A binder for this Rieske (2Fe-2S) protein from Gammaproteobacteria faces a mixed chemical problem. The site is built mostly from loops, with aromatic and aliphatic side chains lying among charged and polar groups. The binder has to cover the greasy surfaces while giving buried polar atoms a substitute for the water they lose.

The target sequence: MERELCALADIPDGGTRGIRLQPGARYADLVLARRGAQVYAYRNSCPHTGAPMERESGDDDFLDYQGLHIQCGIHAAIFRFEDGFCLWGPCARRRLEAVAVRIDDGRVIALDVRPWLRD

The starting design, a 69-residue minibinder with three helices: MKDKFRSYYELMQIVHSLFFELFESSGKSEDDPSEFWKSAEKTNEEILIRKMDLEEIEEYVKKEFNKAN

Here is the predicted structure of the unmutated complex.
Amino acid sequence: MERELCALADIPDGGTRGIRLQPGARYADLVLARRGAQVYAYRNSCPHTGAPMERESGDDDFLDYQGLHIQCGIHAAIFRFEDGFCLWGPCARRRLEAVAVRIDDGRVIALDVRPWLRD
Amino acid sequence: MKDKFRSYYELMQIVHSLFFELFESSGKSEDDPSEFWKSAEKTNEEILIRKMDLEEIEEYVKKEFNKAN
Repeated sequence: MERELCALADIPDGGTRGIRLQPGARYADLVLARRGAQVYAYRNSCPHTGAPMERESGDDDFLDYQGLHIQCGIHAAIFRFEDGFCLWGPCARRRLEAVAVRIDDGRVIALDVRPWLRD
Repeated sequence: MKDKFRSYYELMQIVHSLFFELFESSGKSEDDPSEFWKSAEKTNEEILIRKMDLEEIEEYVKKEFNKAN
């Protein structure tokens, strides 16, 4: 079941964005990372504990301090944008769970959201 | 309490990113980062206790990374 997540322009180039599949959810279901025209999508679940990766403040910014990687707000694990590989932290050598997306006419589309829907 | 909590996580992000940059630049990217990650955790606690500013943090992180090396 395909779903439009956001516009490409909604994600800062070199940045991240959390996507909530249900409006008003406290935590994002997906984390998107953008590099140019490429978007990489991951389940918002840190491989270390399974916890959402937001900072305690609920900030949707998932960047490390250098602005180059996804960083978990719980134990500071650092993940590569392109494949979710954990480069640093207690979950080193594990990966974020990738979510298949495509870009269609400036829109970021998840190919199948059924795994992240309840039921 | 809220400001202290947010400052702690922000500091943690800074300290770990600095340690990671040193780890990557040291040519150890194929090694297990676990001991350096633990060193970053200890360093974060000490920085918080001493209330270091950013310049002090950067120098202190370098020092602590070199001890773990």

All structures and binding outcomes here are computational predictions, and none has been measured. Each candidate is made from the best design so far, called the reference, and compared with it.

## Candidate 1: R6F, L54D

Once R6F and L54D are made, the predicted interaction stays about as strong as before. Binder position 6, in a loop, has no lasting contact with either side chain. Leu54 on helix 3 only grazes target Tyr65, and aspartate gives up that touch. A hydrogen bond from binder Ser17 to target Gln71 also disappears, apparently at little cost. The starting design remains the reference.

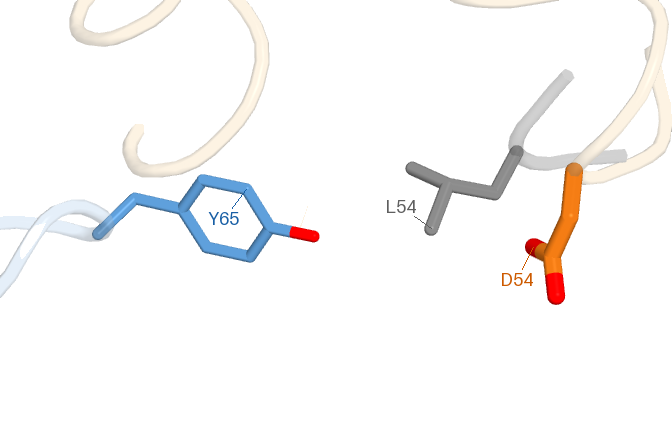
L54D beside target Tyr65, with the old side chain in gray, the new one in orange and the target in blue. Each close-up shows one of several predicted models, with close polar atoms joined by dashes; the text goes by what most predictions agree on, which may be fewer bonds.

## Candidate 2: Y9E, I14R, F20H

According to the structural model, Y9E, I14R and F20H sharply decrease binding, and they are dropped. All lie on helix 1, where Tyr9 rests against target Glu56, Ile14 against target Tyr65, and Phe20 among target His69, Ile78, Leu87 and Trp88. The candidate cannot be placed reliably, so its contacts are unknown. Putting an acid beside an acid and making two hydrophobic positions polar are both plausible costs.

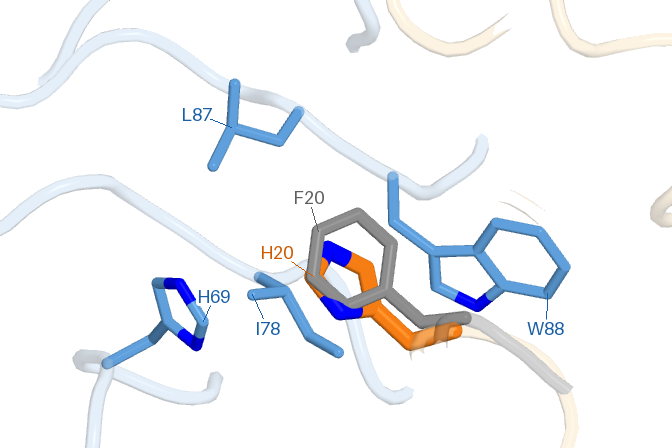
F20H laid onto the reference pose, with target His69, Ile78, Leu87 and Trp88.

## Candidate 3: F5R, H16L

The computed binding call for F5R with H16L is a large loss. Binder Phe5 is a loop residue with no regular partner, whereas His16 on helix 1 lies against target Ala76 and hydrogen-bonds to target Trp88. Leucine's side chain cannot make that bond, so H16L is the likelier cause, though there is no dependable pose to check. Neither mutation is kept.

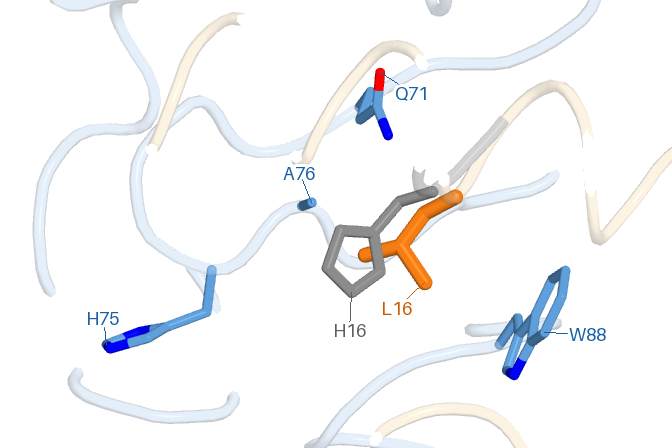
H16L with target Gln71, His75, Ala76 and Trp88.

## Candidate 4: Q13L, P33Q

Think of Q13L with P33Q as a predicted upgrade to binding. On helix 1, Gln13 touches only target Gln71. Leucine also reaches target Arg55, Gly73 and Ala76, and its backbone hydrogen-bonds to Gln71. On helix 2, Pro33 sits against target Trp88 and Ala92. Glutamine keeps the Trp88 contact and hydrogen-bonds to the target backbone at Leu87 and Gly89, which a proline ring cannot do.

Elsewhere, binder Ser17 trades its bond to target Gln71 for one to the Gln66 backbone, binder Glu58 bonds to target Tyr65, and binder Met12 leaves target Ile74. Either mutation could drive the gain, and both enter the reference.

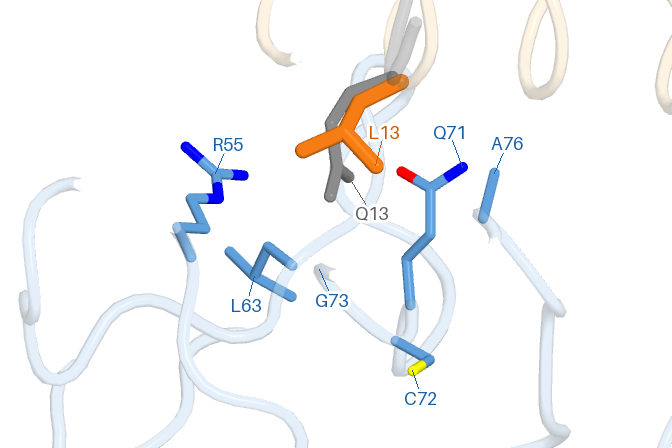
Q13L among target Arg55, Gln71, Gly73 and Ala76.

## Candidate 5: L13T, Q33M

The L13T, Q33M variant is expected to bind about as well as the reference, which stays in place. Binder Thr13 holds target Arg55 and Gln71 but loses Gly73 and Ala76. Binder Met33 lacks glutamine's hydrogen bonds and leans on target Leu87 and Trp88. Meanwhile, binder Met12 regains target Ile74 and binder Tyr9 leaves target Glu56. The new packing may offset the losses.

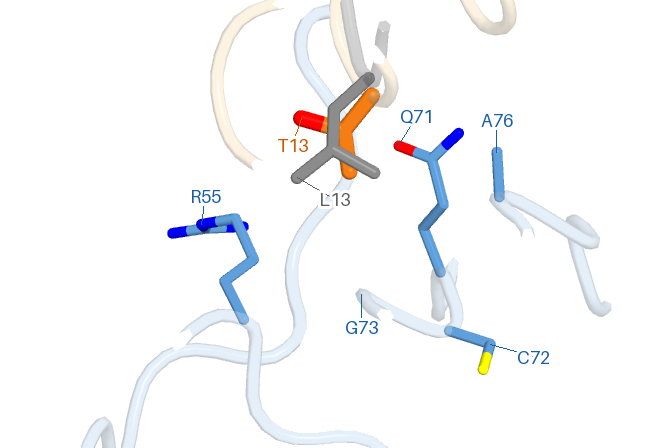
L13T with target Arg55, Gln71, Gly73 and Ala76.

## Candidate 6: M12K, W37Q, K62V

M12K, W37Q and K62V yield a binder predicted to grip the target more firmly, and it becomes the reference. Lys12 on helix 1 lies against target His75 and Ala76 as methionine does, a reminder that lysine has a long hydrocarbon stem. Gln37 on helix 2 retains target Trp88 and Gly89 but loses Pro90. Position 62 on helix 3 stays out of contact. These contacts do not explain the gain.

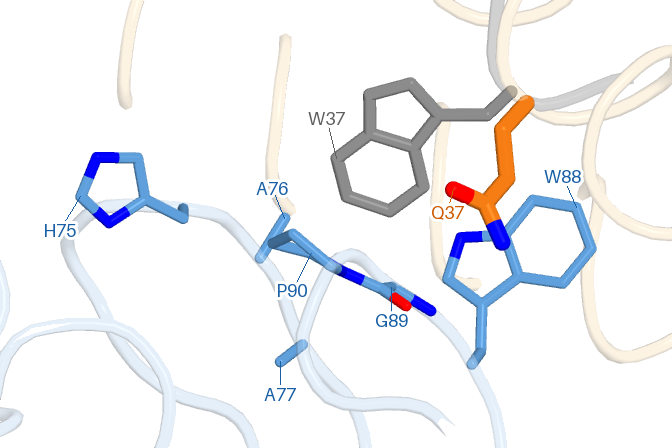
W37Q near target Trp88, Gly89 and Pro90.

## Candidate 7: L13V, F23S

Once L13V and F23S are made, the modelled interaction is badly undermined, and both are discarded. No trustworthy pose emerges. In the reference, binder Leu13 covers the patch around target Gln71, and Phe23, further along helix 1, meets target Trp88. Threonine, which is shaped like valine, is tolerated at position 13 in candidate 5, so suspicion falls more on removing the Phe23 ring.

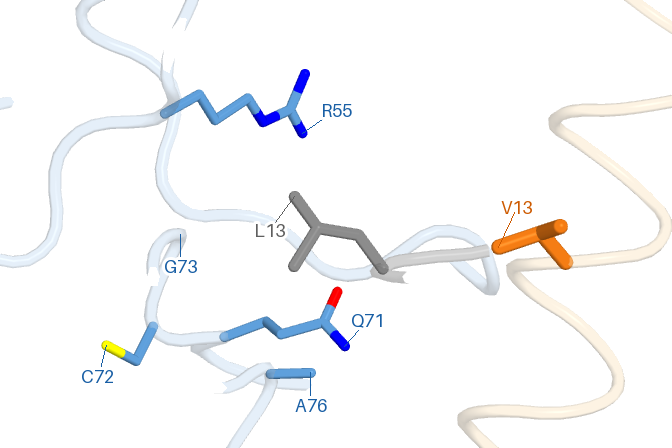
L13V laid onto the reference pose, with target Arg55, Gln71, Gly73 and Ala76.

## Candidate 8: L11S, E64Q

According to the model, L11S with E64Q increases binding, and both are carried forward. Neither position 11 on helix 1 nor position 64 on helix 3 holds a target contact, before or after. Binder Ser17, however, now touches and hydrogen-bonds to target Asp64. A small shift in how the helix sits could be responsible, but any effect appears indirect.

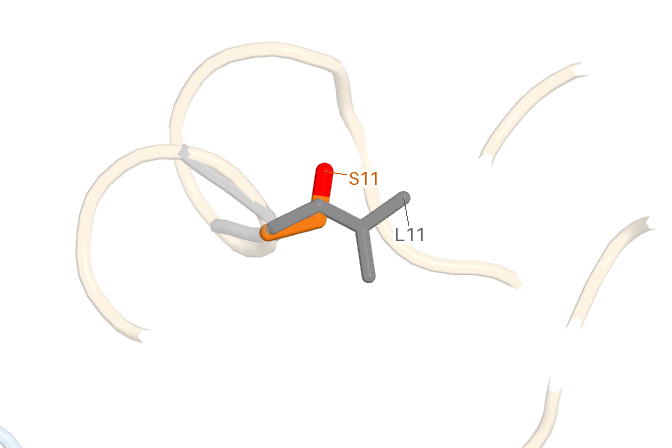
L11S, with no target residue near enough to draw.

## Candidate 9: Y9N, K12E

The predicted call for Y9N with K12E is a loss of binding, so the reference stands. Binder Tyr9 spans target Glu56 and Ile74, while asparagine reaches only Glu56. Binder Glu12 loses lysine's contact with target His75 and merely brushes Ala76. Thinner packing at this end of helix 1 is a reasonable explanation.

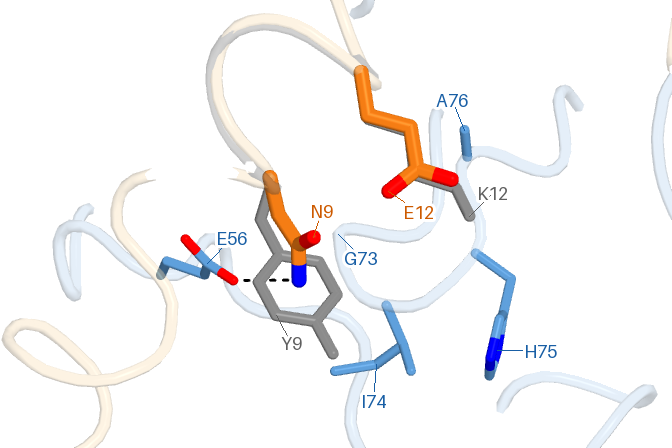
Y9N and K12E with target Glu56, Ile74, His75 and Ala76.

## Candidate 10: E21D, Q37E

Think of E21D with Q37E as a steep downgrade to computed binding. In the reference, binder Glu21 lies along target Gln66, and binder Gln37 against target Trp88 and Gly89. Aspartate shortens the reach of the first, and glutamate puts a charge, costly to strip of water, at the second. Either might matter, but the candidate's pose is too uncertain to tell. Both are dropped.

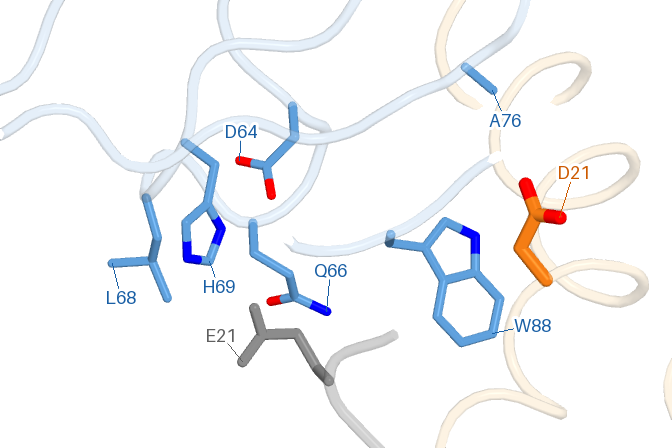
E21D laid onto the reference pose, with target Asp64, Gln66, Leu68 and His69.

## Candidate 11: K12Y, F19L, E30V

The K12Y, F19L, E30V variant is expected to bind far less tightly than the reference and is set aside. Binder Tyr12 keeps target Ala76 but loses His75, and binder Leu19 meets target Trp88 without phenylalanine's ring. On helix 2, Val30 exchanges a salt bridge with target Arg93 for contact with Trp88. Binder Gln33 also loses its hold on target Leu87 and Trp88, and binder Tyr9 leaves target Ile74, so the cost may be widely spread.

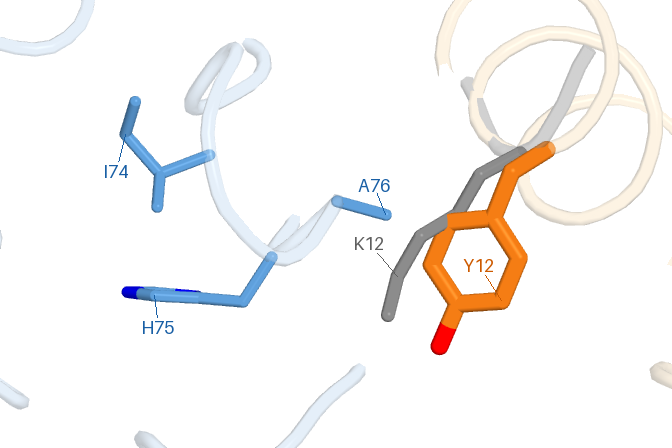
K12Y beside target Ile74, His75 and Ala76.

## Candidate 12: F20I, E58M

F20I and E58M yield a binder whose predicted grip is much weaker, and neither is kept. Binder Ile20 still meets target Ile78, Leu87 and Trp88 but no longer reaches His69. On helix 3, Met58 only skims target Tyr65, where glutamate makes a hydrogen bond. Hydrophobic character alone seems a poor substitute for a ring's reach or a polar partner, though the two effects cannot be separated.

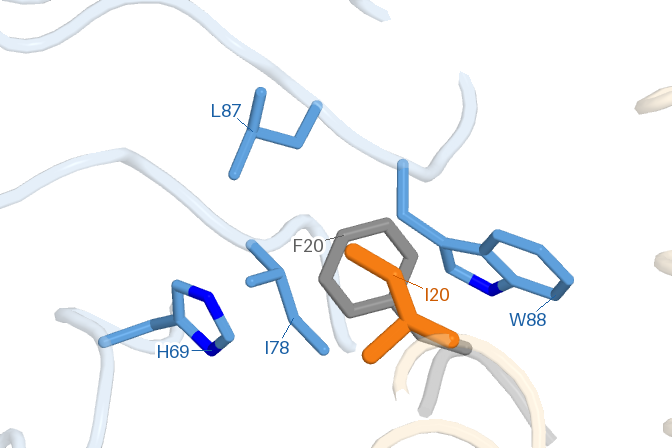
F20I among target His69, Ile78, Leu87 and Trp88.

## Candidate 13: L18F, F19R

Once L18F and F19R are made, the computed interaction is severely undermined, leaving the reference unchanged. On helix 1, Leu18 normally touches target Tyr65 and Phe19 touches target Trp88. A bulkier ring might crowd the first contact, and arginine might bury a charge at the second. Without a reliable pose, both ideas remain conjecture.

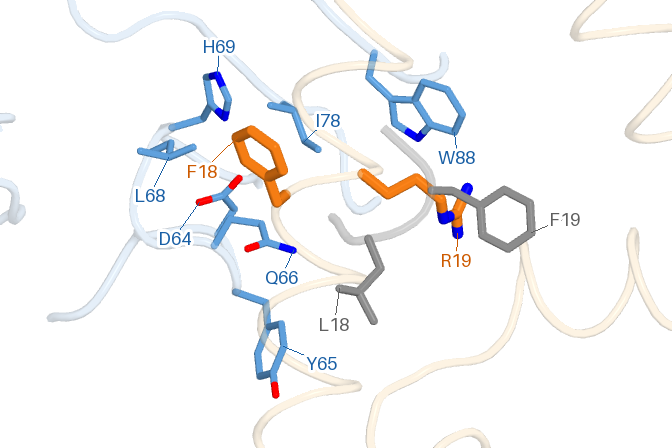
L18F and F19R laid onto the reference pose, with target Tyr65, Gln66, His69 and Trp88.

## Candidate 14: E21K, L54I

The model has E21K with L54I increasing binding, and the pair joins the reference. Binder Lys21 keeps the packing against target Gln66 and adds a hydrogen bond, as suits a long donor next to an amide. Binder Ile54 rests on target Tyr65, as leucine does in the outgoing reference. The bond is the visible difference, but isoleucine's shape may also contribute.

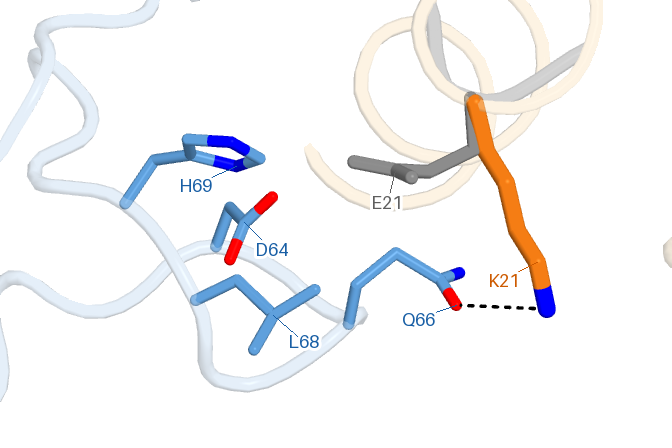
E21K with target Asp64, Gln66, Leu68 and His69.

## Candidate 15: K28I, E59K

The computed binding call for K28I with E59K is essentially no change, and they are not adopted. Binder positions 28, in a loop, and 59, on helix 3, lack a persistent target partner either way. Binder Ser17 gains a backbone hydrogen bond to target Gln66 without evident benefit.

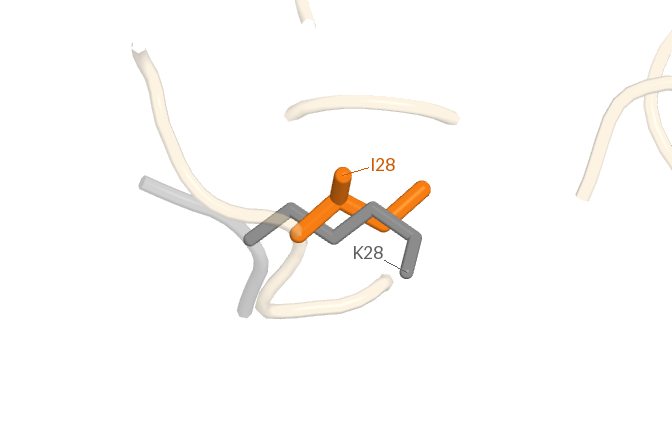
K28I, with no target residue within drawing distance.

## Candidate 16: Y9G, N69Q

Think of Y9G with N69Q as roughly neutral for predicted binding, so the reference holds. Binder Gly9 loses target Ile74 and scarcely reaches Glu56, while the binder's last residue stays clear of the target. The Tyr9 ring therefore looks dispensable, which points toward K12E as the likelier problem in candidate 9.

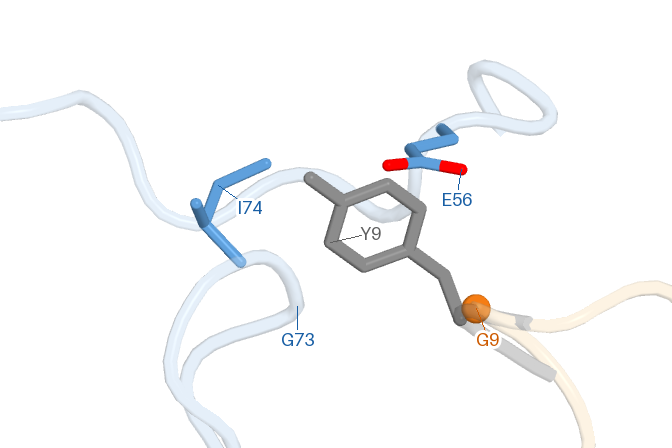
Y9G near target Glu56, Gly73 and Ile74.

## Candidate 17: E10R, L13E

The E10R, L13E variant is predicted to bind less tightly than the reference and is not kept. Binder Glu13 retains target Gln71 and forms a salt bridge with Arg55, but loses Gly73 and Ala76. At binder position 10, a glutamate that grazes target Glu56 becomes an arginine close to the positive Arg55. Binder Ser7 also loses its hydrogen bond to Glu56. Repulsion and lost contacts plausibly outweigh the new salt bridge.

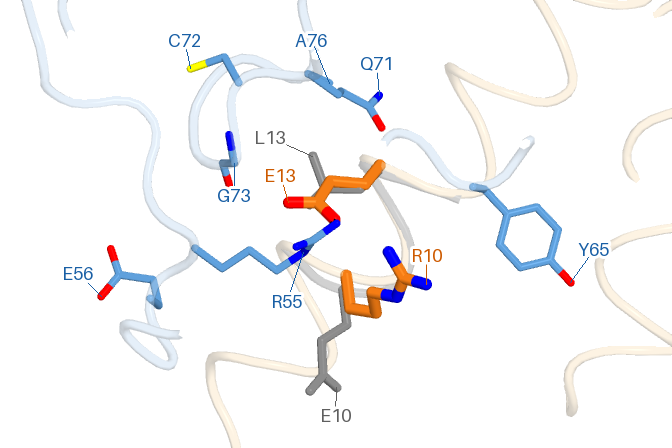
L13E and E10R with target Arg55, Glu56, Gln71, Gly73 and Ala76.

## What the target asks of a binder

The best design is candidate 14, which carries L11S, M12K, Q13L, E21K, P33Q, W37Q, L54I, K62V and E64Q. Its interface is modelled with confidence, and it is predicted to bind far better than the start.

Its sequence: MKDKFRSYYESKLIVHSLFFKLFESSGKSEDDQSEFQKSAEKTNEEILIRKMDIEEIEEYVVKQFNKAN

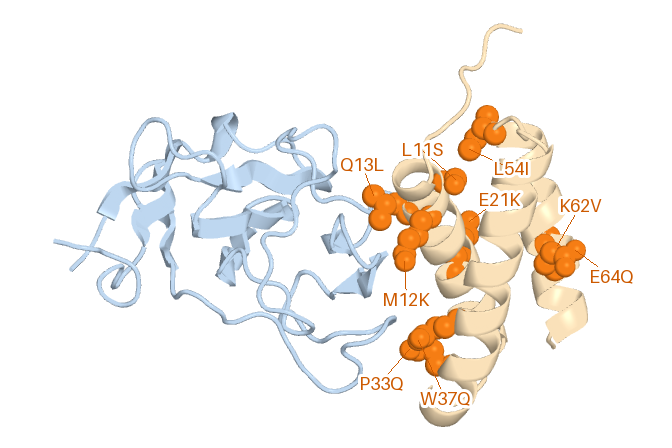
The final complex, with the target in pale blue, the binder in pale orange and the side chains that differ from the start as orange spheres.

The predictions favor a binder that surrounds two target aromatics, Trp88 and Tyr65. Around Trp88, that means rings at binder positions 19, 20 and 23, supported by Phe36, a hydrogen-bonding His16, and uncharged side chains such as glutamine at 33 and 37. Around Tyr65, it means aliphatic residues at binder positions 14, 18 and 54, with hydrogen bonds from Ser17 and Glu58.

They also favor binder Leu13 by target Gln71, with threonine tolerated, and lysines at binder positions 12 and 21, facing target His75 and Gln66 respectively. An acid on helix 2, Asp31 in the final design, pairs with target Arg93. Binder position 9 appears forgiving.

Because the mutations come in groups, these preferences are inferences. On that evidence, the predictions favor keeping the helix 1 phenylalanines and His16, and avoiding new charges in the packing around the two target aromatics, an acid at binder position 12, or a positive charge beside target Arg55.